A tryptophan on a helix marks this site, with two more in nearby loops. The target is ADP-ribosylation/crystallin J1 from Bacteroidota, and the binder is a nanobody. All structures and binding effects here are computed predictions, not measurements.

Target sequence: MKTVQLYRPVGIREYELILESDSTCFPPRLSWQPIFYPVLNQPYAEQIACEWNTLDEFSGYCGIVTQFALSESHYNTYVVQEVGGSIHNELWVPAEELTLFNEHIVGKIEVVKVFLGEKFIMPDSELLTPTLLKFR

Starting nanobody: QVQLVESGGGLVQAGGSLRLSCAASGSLSSATLLGWYRQAPGKQRDFLAVILSGGVTMYADSVKGRFTISRDNAKNTAYLQMNSLKVEDTAVYYCAAPNRFQPSTVYWGQGTQVTVSS

Computed backbone of the complex, before any changes:
């Protein structure tokens, strides 16, 4: 099966939900988030994690770069959105389509980098701590 | 802080057209969308359309082909052109400014009533 590698920067709350799914699914969007934004380039995901998630209380002042493989057939149903410079490429997945999107993820969602913000406090969580310690 | 002020709501006959405006005051970050949502009586607030400052858009399937979102960056204003209106489009229409990268950051307008008569 042909796949495309994608990235998603997440905060602590989203990452915990990913772990609860045995690292197979991204969680449903909040009611005002109509779009799920996976990105095509690791440096772009790192930029978002480093510049936005680390300053965000809801993210736990922590940016976690995830990597996953999507079936090429499903990837091809989306238009790549160029939203800035040459690395700023993302998909716009409607929130109602996220369940189907998750079914086309091949393998596990993996962490490749973590950024800790100035206000970050290590959570008291057996689920989260191994990854956060490994990548700090 | 960002304030959103909606205008253009009102009463319109089925098949008619209406244009909503949303003026944003204050600075919007490059990560912030402008969008339109609606809430019919007894229903949840539904997504309609969003637009990024660079012009990238997305529409809910229920309004594709009938509604068009646009943005004037100089005026910091988003517009929703609604054509071929149906009675089912009757709702309070809300402008919103969600941040793409900070899930807890969203600004809402006060809402404007759109009523479509048969």
């Amino acid at each position: 099966m042909k796949t495309v590698q994608l990235y998603r920067p997440v905060g602590i709350r989203e990452y915990e939900l990913i772990l609860e799914s045995d690292s197979t699914c991204f969680p449903p969007r909040l009611s005002w988030q109509p779009i799920f934004y996976p990105v095509l380039n690791q440096p772009y995901a790192e930029q978002i994690a480093c510049e936005w998630n680390t300053l965000d209380e809801f993210s736990g002042y922590c940016g976690i770069v995830t990597q996953f493989a999507l079936s090429e057939s499903h990837y091809n149903t989306y238009v790549v959105q160029e939203v800035g410079g040459s690395i700023h490429n993302e998909l716009w997945v409607p929130a109602e389509e996220l369940t189907l999107f998750n079914e086309h993820i091949v393998g596990k969602i993996e962490v490749v980098k973590v950024f800790l913000g100035e206000k970050f406090i290590m959570p008291d969580s057996e689920l989260l701590t191994p990854t956060l310690l490994k990548f700090r | 802080q960002v304030q959103l002020v909606e205008s253009g709501g009102g009463l319109v006959q089925a098949g008619g057209s209406l244009r909503l405006s949303c003026a944003a005051s204050g600075s919007l970050s490059s990560a912030t969308l402008l969008g339109w949502y609606r809430q019919a009586p007894g229903k949840q607030r539904d997504f309609l359309a969003v637009i990024l400052s660079g012009g990238v858009t997305m529409y809910a399937d229920s309004v594709k082909g009938r509604f068009t979102i646009s943005r004037d960056n100089a005026k910091n204003t988003a517009y929703l052109q609604m054509n071929s209106l149906k009675v089912e489009d009757t709702a309070v229409y809300y402008c919103a400014a969600p941040n793409r990268f900070q899930p807890s950051t969203v600004y809402w307008g006060q809402g404007t009533q759109v009523t479509v008569s048969s």

Numbering runs sequentially along each chain, without an antibody scheme. Every swap is made in the template, meaning the best binder so far.

## Design 1: position 99

The swap is N to H at position 99 in CDR3, where asparagine grazes target W52. Should we expect worse binding than at the start?

No, predicted binding is better, and this becomes the template. H99 rests against target W52, probably because its ring offers more surface than the amide.

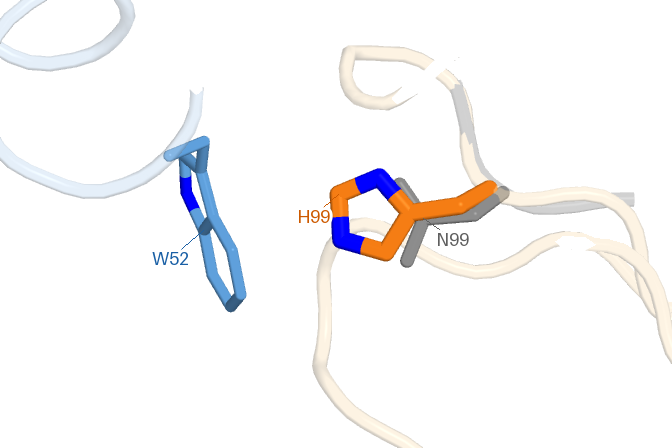
N to H at position 99 beside target W52, with the old side chain gray, the new one orange and the target blue. These views use one predicted model apiece and draw its polar contacts as dashes; the description keeps to bonds found in a majority of the models.

## Design 2: position 101

Binder F101 lies against target I48 and W52 and makes a backbone hydrogen bond to N53. Does F to H at position 101 outperform the template?

No, predicted binding is far worse, with no reliable pose. This greasy helical patch probably suits phenylalanine better than a smaller, polar ring.

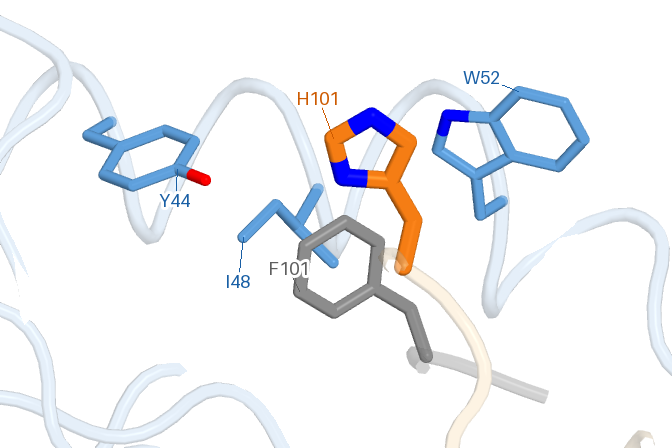
F to H at position 101, with target Y44, I48 and W52.

## Design 3: positions 29, 50, 52, 100

The swaps are S to D at position 29, V to L at 50, L to A at 52 and R to L at 100. On the target, the serine grazes W52, the valine meets P34, the leucine covers V83 and W92, and the arginine touches Y37 and forms a salt bridge with E90. Is this a stronger or weaker candidate?

Far weaker, the prediction suggests, and no dependable pose emerges. Losing the salt bridge may contribute, but no swap is isolated.

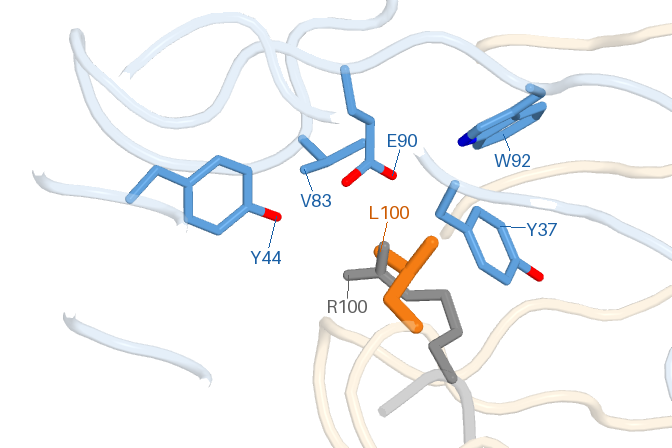
R to L at position 100, with target Y37, E90 and W92.

## Design 4: positions 29, 52, 56, 103

This design combines S to Y at position 29, L to I at 52, V to F at 56 and P to S at 103. In order, the old residues touch target W52 (lightly), V83 and W92, Q81 and W92, and F58; the proline's backbone also hydrogen-bonds to target W32. Should it bind worse?

Yes, far worse by prediction, and its placement is uncertain. The added rings might crowd the interface, though any swap could be responsible.

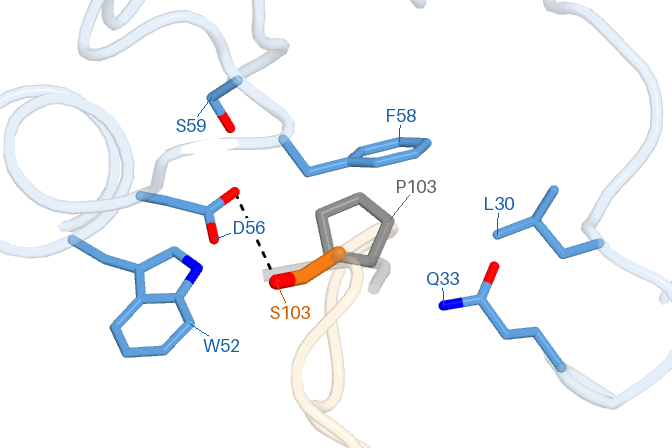
P to S at position 103, with target Q33, D56 and F58.

## Design 5: position 99

Binder H99 leans on target W52. Does H to W at position 99 outperform the template?

No, it is predicted to underperform badly, with no trustworthy pose. Tryptophan may be too large for a space that accepts histidine.

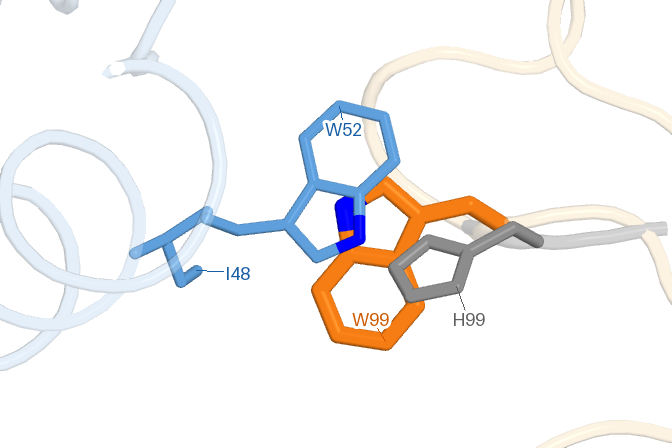
H to W at position 99, with target I48 and W52.

## Design 6: position 104

Binder S104 sits against target F58. Would S to E at position 104 make a stronger or weaker candidate?

Much weaker in the prediction, which settles on no clear pose. Glutamate plausibly brings a negative charge too near target D56.

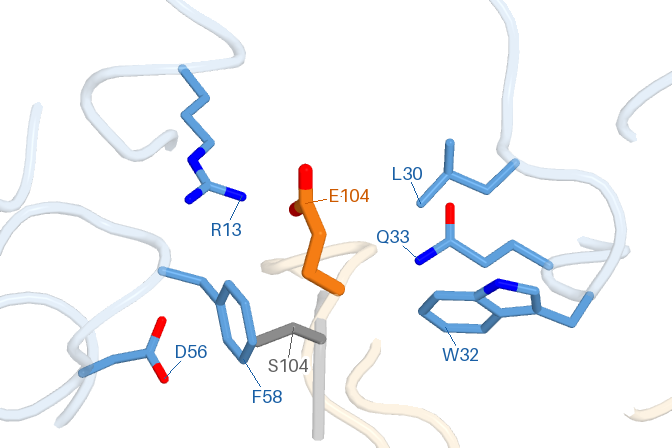
S to E at position 104, with target R13, D56 and F58.

## Design 7: positions 33, 50, 103, 106

Here the swaps are L to K at position 33, V to P at 50, P to D at 103 and V to F at 106. The old residues touch target W92, P34, F58 and W32 respectively, and binder P103 also bonds to target W32 through its backbone. Should binding suffer?

Yes, predicted binding falls sharply, leaving no reliable pose. New charges beside aromatic surfaces, proline in a strand and extra bulk are all possible causes.

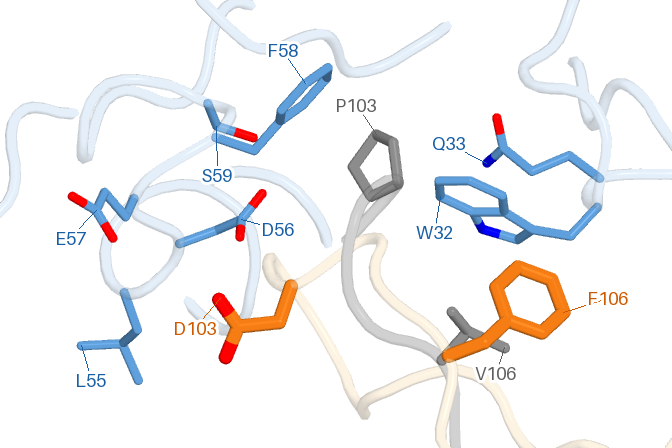
P to D at position 103 and V to F at 106, laid onto the earlier pose, with target W32, D56 and F58.

## Design 8: positions 58, 101

This design pairs M to F at position 58 with F to Q at 101. The methionine contacts target I35, W92 and P94; the phenylalanine contacts target I48, W52 and, through its backbone, N53. Does the pair outperform the template?

No, it is predicted to bind far worse and cannot be placed with confidence. As in design 2, a polar residue at 101 is a suspect, though position 58 may contribute.

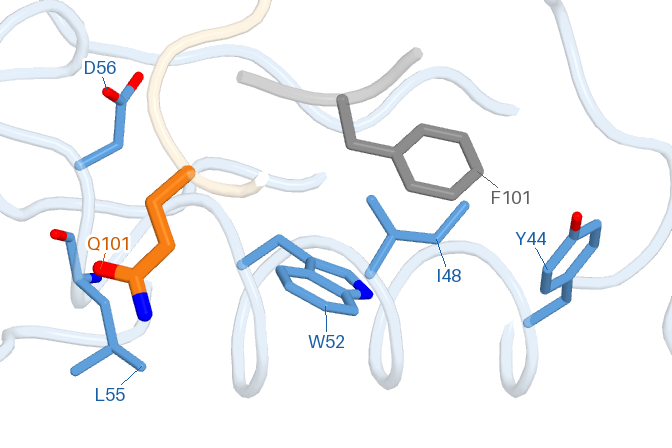
F to Q at position 101, laid onto the earlier pose, with target Y44, I48 and W52.

## Design 9: positions 102, 103

The swaps are Q to M at position 102 and P to A at 103. The glutamine touches target W52 and D56 and hydrogen-bonds to the W52 backbone; the proline meets target F58 and bonds to W32. Is this candidate stronger or weaker?

Stronger, the prediction suggests, and both swaps enter the template. M102 still touches target W52 and D56, while A103 makes backbone hydrogen bonds to target W32 and Q33. Binder H99 gains a backbone bond to target Q33, and binder F101 loses its bond to target N53. Unlike proline, alanine has a backbone NH and may let the loop resettle, but the swaps share the credit.

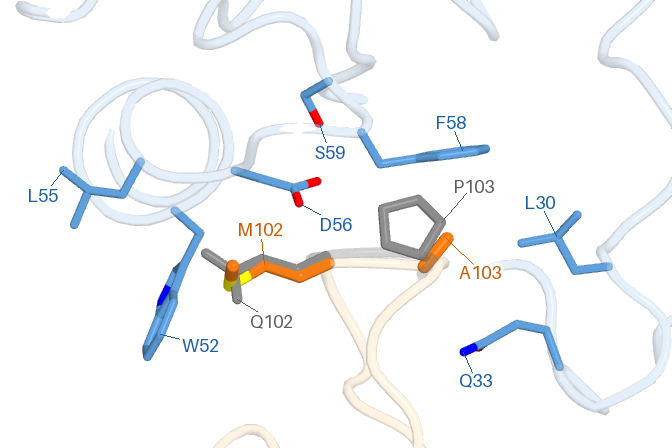
Q to M at position 102 and P to A at 103, with target Q33, W52, D56 and F58.

## Design 10: position 106

Binder V106 presses against target W32. Should V to S at position 106 bind worse than the template?

Yes, it is predicted to be far worse. Serine only brushes target W32. Binder S29 and A31 leave target W52, and binder H99 loses its bond to target Q33. Binder A103 gains contact with target F58, and binder S104 a hydrogen bond to target D56, but these apparently cannot replace the nonpolar support.

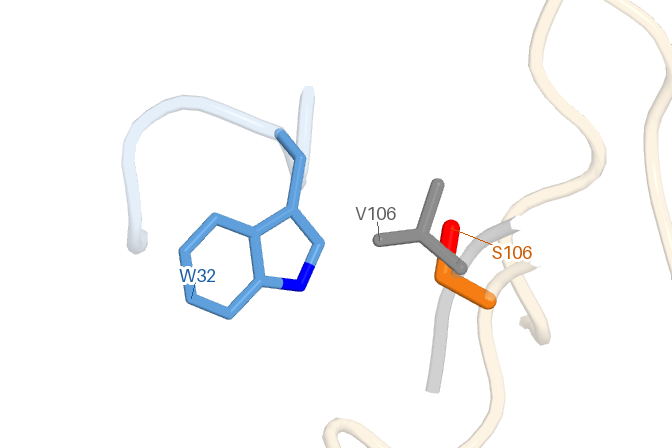
V to S at position 106, with target W32.

## Design 11: position 100

Binder R100 lies along target Y37 and forms a salt bridge with E90. Does R to K at position 100 outperform the template?

No, predicted binding is much worse. Lysine keeps both contacts, but the pose shifts: binder L52 gains target I35, while binder S29 and A31 lose target W52 and binder L33 loses target W92. That loosening of CDR1 may explain the drop.

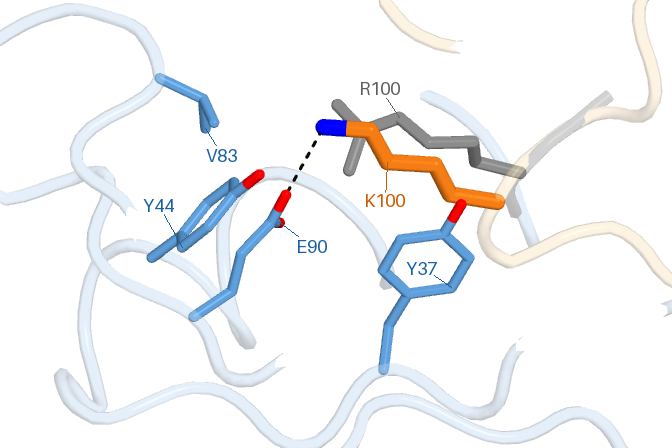
R to K at position 100, with target Y37 and E90.

## Design 12: position 98

Binder P98 only skims target W32 and Q33. Would P to I at position 98 be stronger or weaker?

Stronger by prediction, so I98 joins the template. It lightly touches target W32 and P34. Binder A103 gains target F58, while binder A31 eases off target W52 and binder H99 loses its bond to target Q33. These contacts do not clearly explain the gain.

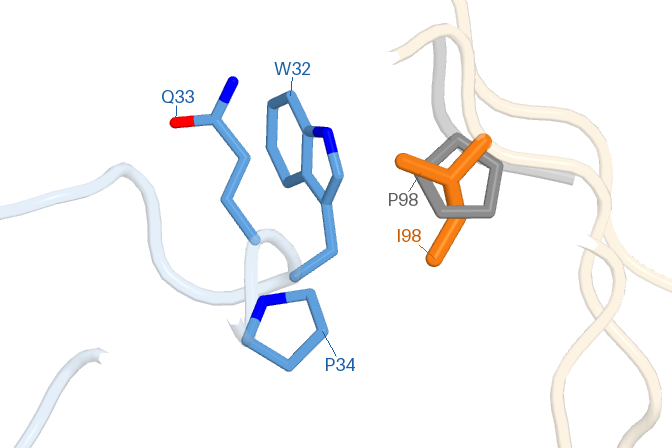
P to I at position 98, with target W32, Q33 and P34.

## Design 13: position 31

Binder A31 in CDR1 now just grazes target W52. Should A to G at position 31 bind worse?

Yes, predicted binding is worse. Glycine makes no lasting target contact, and although binder I98 settles against target W32, binder A103 loses its backbone bond to that residue. Added loop flexibility may be the cost.

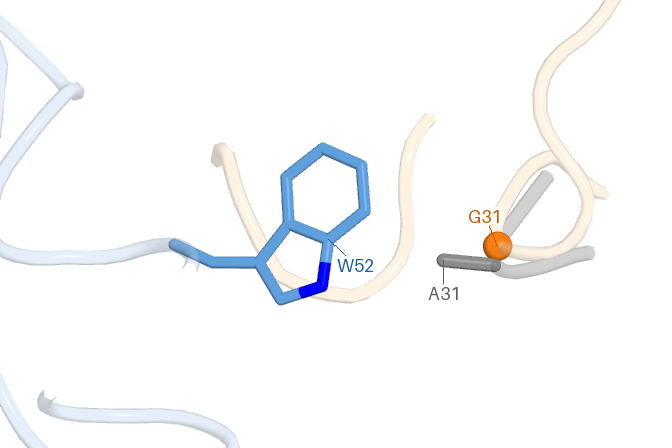
A to G at position 31, with target W52.

## Design 14: positions 50, 58, 100, 101

The swaps are V to F at position 50, M to Y at 58, R to H at 100 and F to T at 101. On the target, the valine meets P34; the methionine I35, W92 and P94; the arginine Y37 and E90; and the phenylalanine I48 and W52. Does this design outperform the template?

No, it is predicted to fall far short. F50 reaches target I35, Y37 and W92, but Y58 misses target P94. H100 trades the salt bridge to target E90 for a hydrogen bond, and T101 merely brushes target R8, P9 and I48. Binder L33 and V56 lose target W92 and Q81 respectively. Reduced helix coverage and charge pairing probably matter, though neither is isolated.

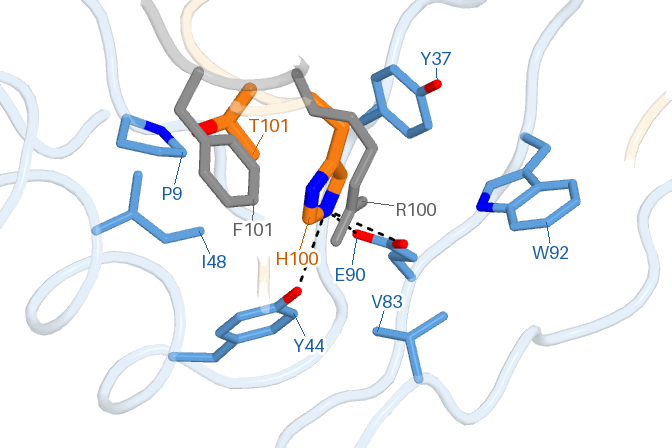
R to H at position 100 and F to T at 101, with target P9, Y37, I48 and E90.

## Design 15: position 56

Binder V56 in CDR2 contacts target Q81 and W92. Would V to I at position 56 be stronger or weaker?

Neither; predicted binding is about the same, and the template stays. Isoleucine keeps both contacts and adds target V83, apparently to little benefit.

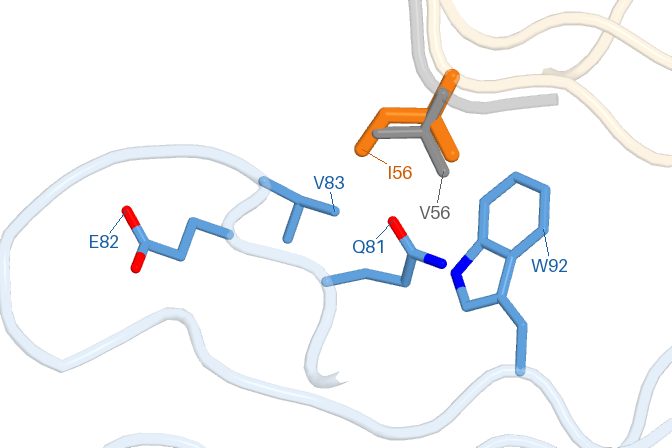
V to I at position 56, with target Q81, V83 and W92.

## Design 16: positions 52, 54, 56, 100

This design combines L to A at position 52, G to V at 54, V to I at 56 and R to K at 100. On the target, the leucine touches V83 and W92, the glycine nothing steadily, the valine Q81 and W92, and the arginine Y37 and E90. Should it bind worse?

No, it is predicted to bind better and becomes the template. A52 keeps target W92, V54 takes over target V83, and I56 and K100 preserve their predecessors' contacts. Binder H99 regains its backbone bond to target Q33. Alone, I56 changes little and K100 hurts an earlier template, so the benefit probably depends on context, perhaps the redistributed bulk in CDR2.

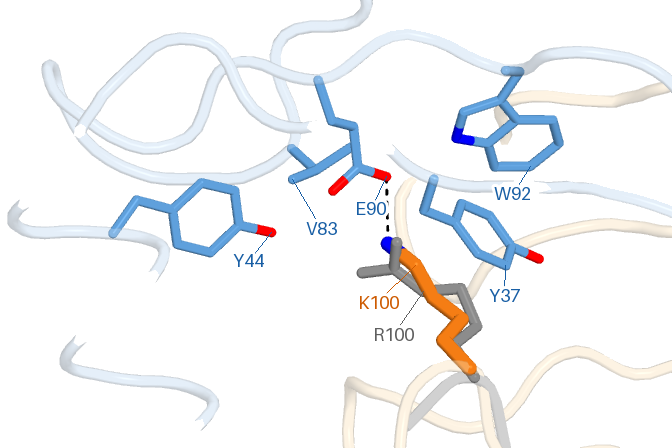
R to K at position 100, with target Y37, V83, E90 and W92.

## Design 17: position 99

Binder H99 rests on target W52 and bonds through its backbone to Q33. Does H to Y at position 99 outperform the template?

No, predicted binding is far worse. Tyrosine still touches target W52, but the Q33 bond disappears, as does the bond from binder A103 to target W32. Like tryptophan, it may be too bulky here.

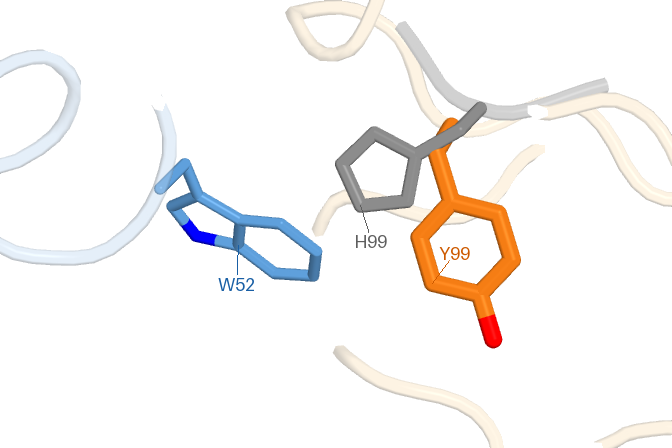
H to Y at position 99, with target W52.

## What the predictions favor

Design 16 is the best overall, with a confidently modelled interface and far better predicted binding than the start. It carries the new residues A52, V54, I56, I98, H99, K100, M102 and A103.

Final nanobody: QVQLVESGGGLVQAGGSLRLSCAASGSLSSATLLGWYRQAPGKQRDFLAVIASVGITMYADSVKGRFTISRDNAKNTAYLQMNSLKVEDTAVYYCAAIHKFMASTVYWGQGTQVTVSS

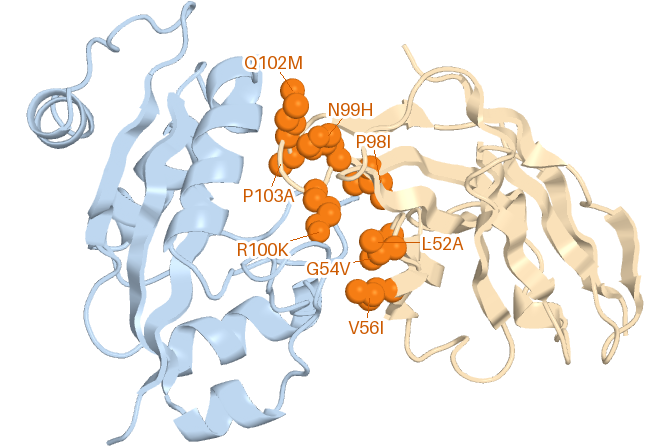
The final complex, with the target pale blue, the binder pale orange and side chains that differ from the start as orange spheres.

The predictions favor a binder that covers the target's three interface tryptophans. Around target W52, they prefer phenylalanine at binder position 101, histidine at 99 and alanine over glycine at 31. Target W32 suits nonpolar binder V106, supported by framework Y37 and W108. Target W92 and V83 take nonpolar side chains at binder positions 33, 52, 54, 56 and 58.

In CDR3, they also favor I98, the M102 and A103 pair, and a positive charge at 100 facing target E90, with lysine succeeding only alongside other swaps. They argue against polar residues at 101 or 106, rings larger than histidine at 99, glutamate at 104, and changes that break the loop's backbone hydrogen bond to target W32.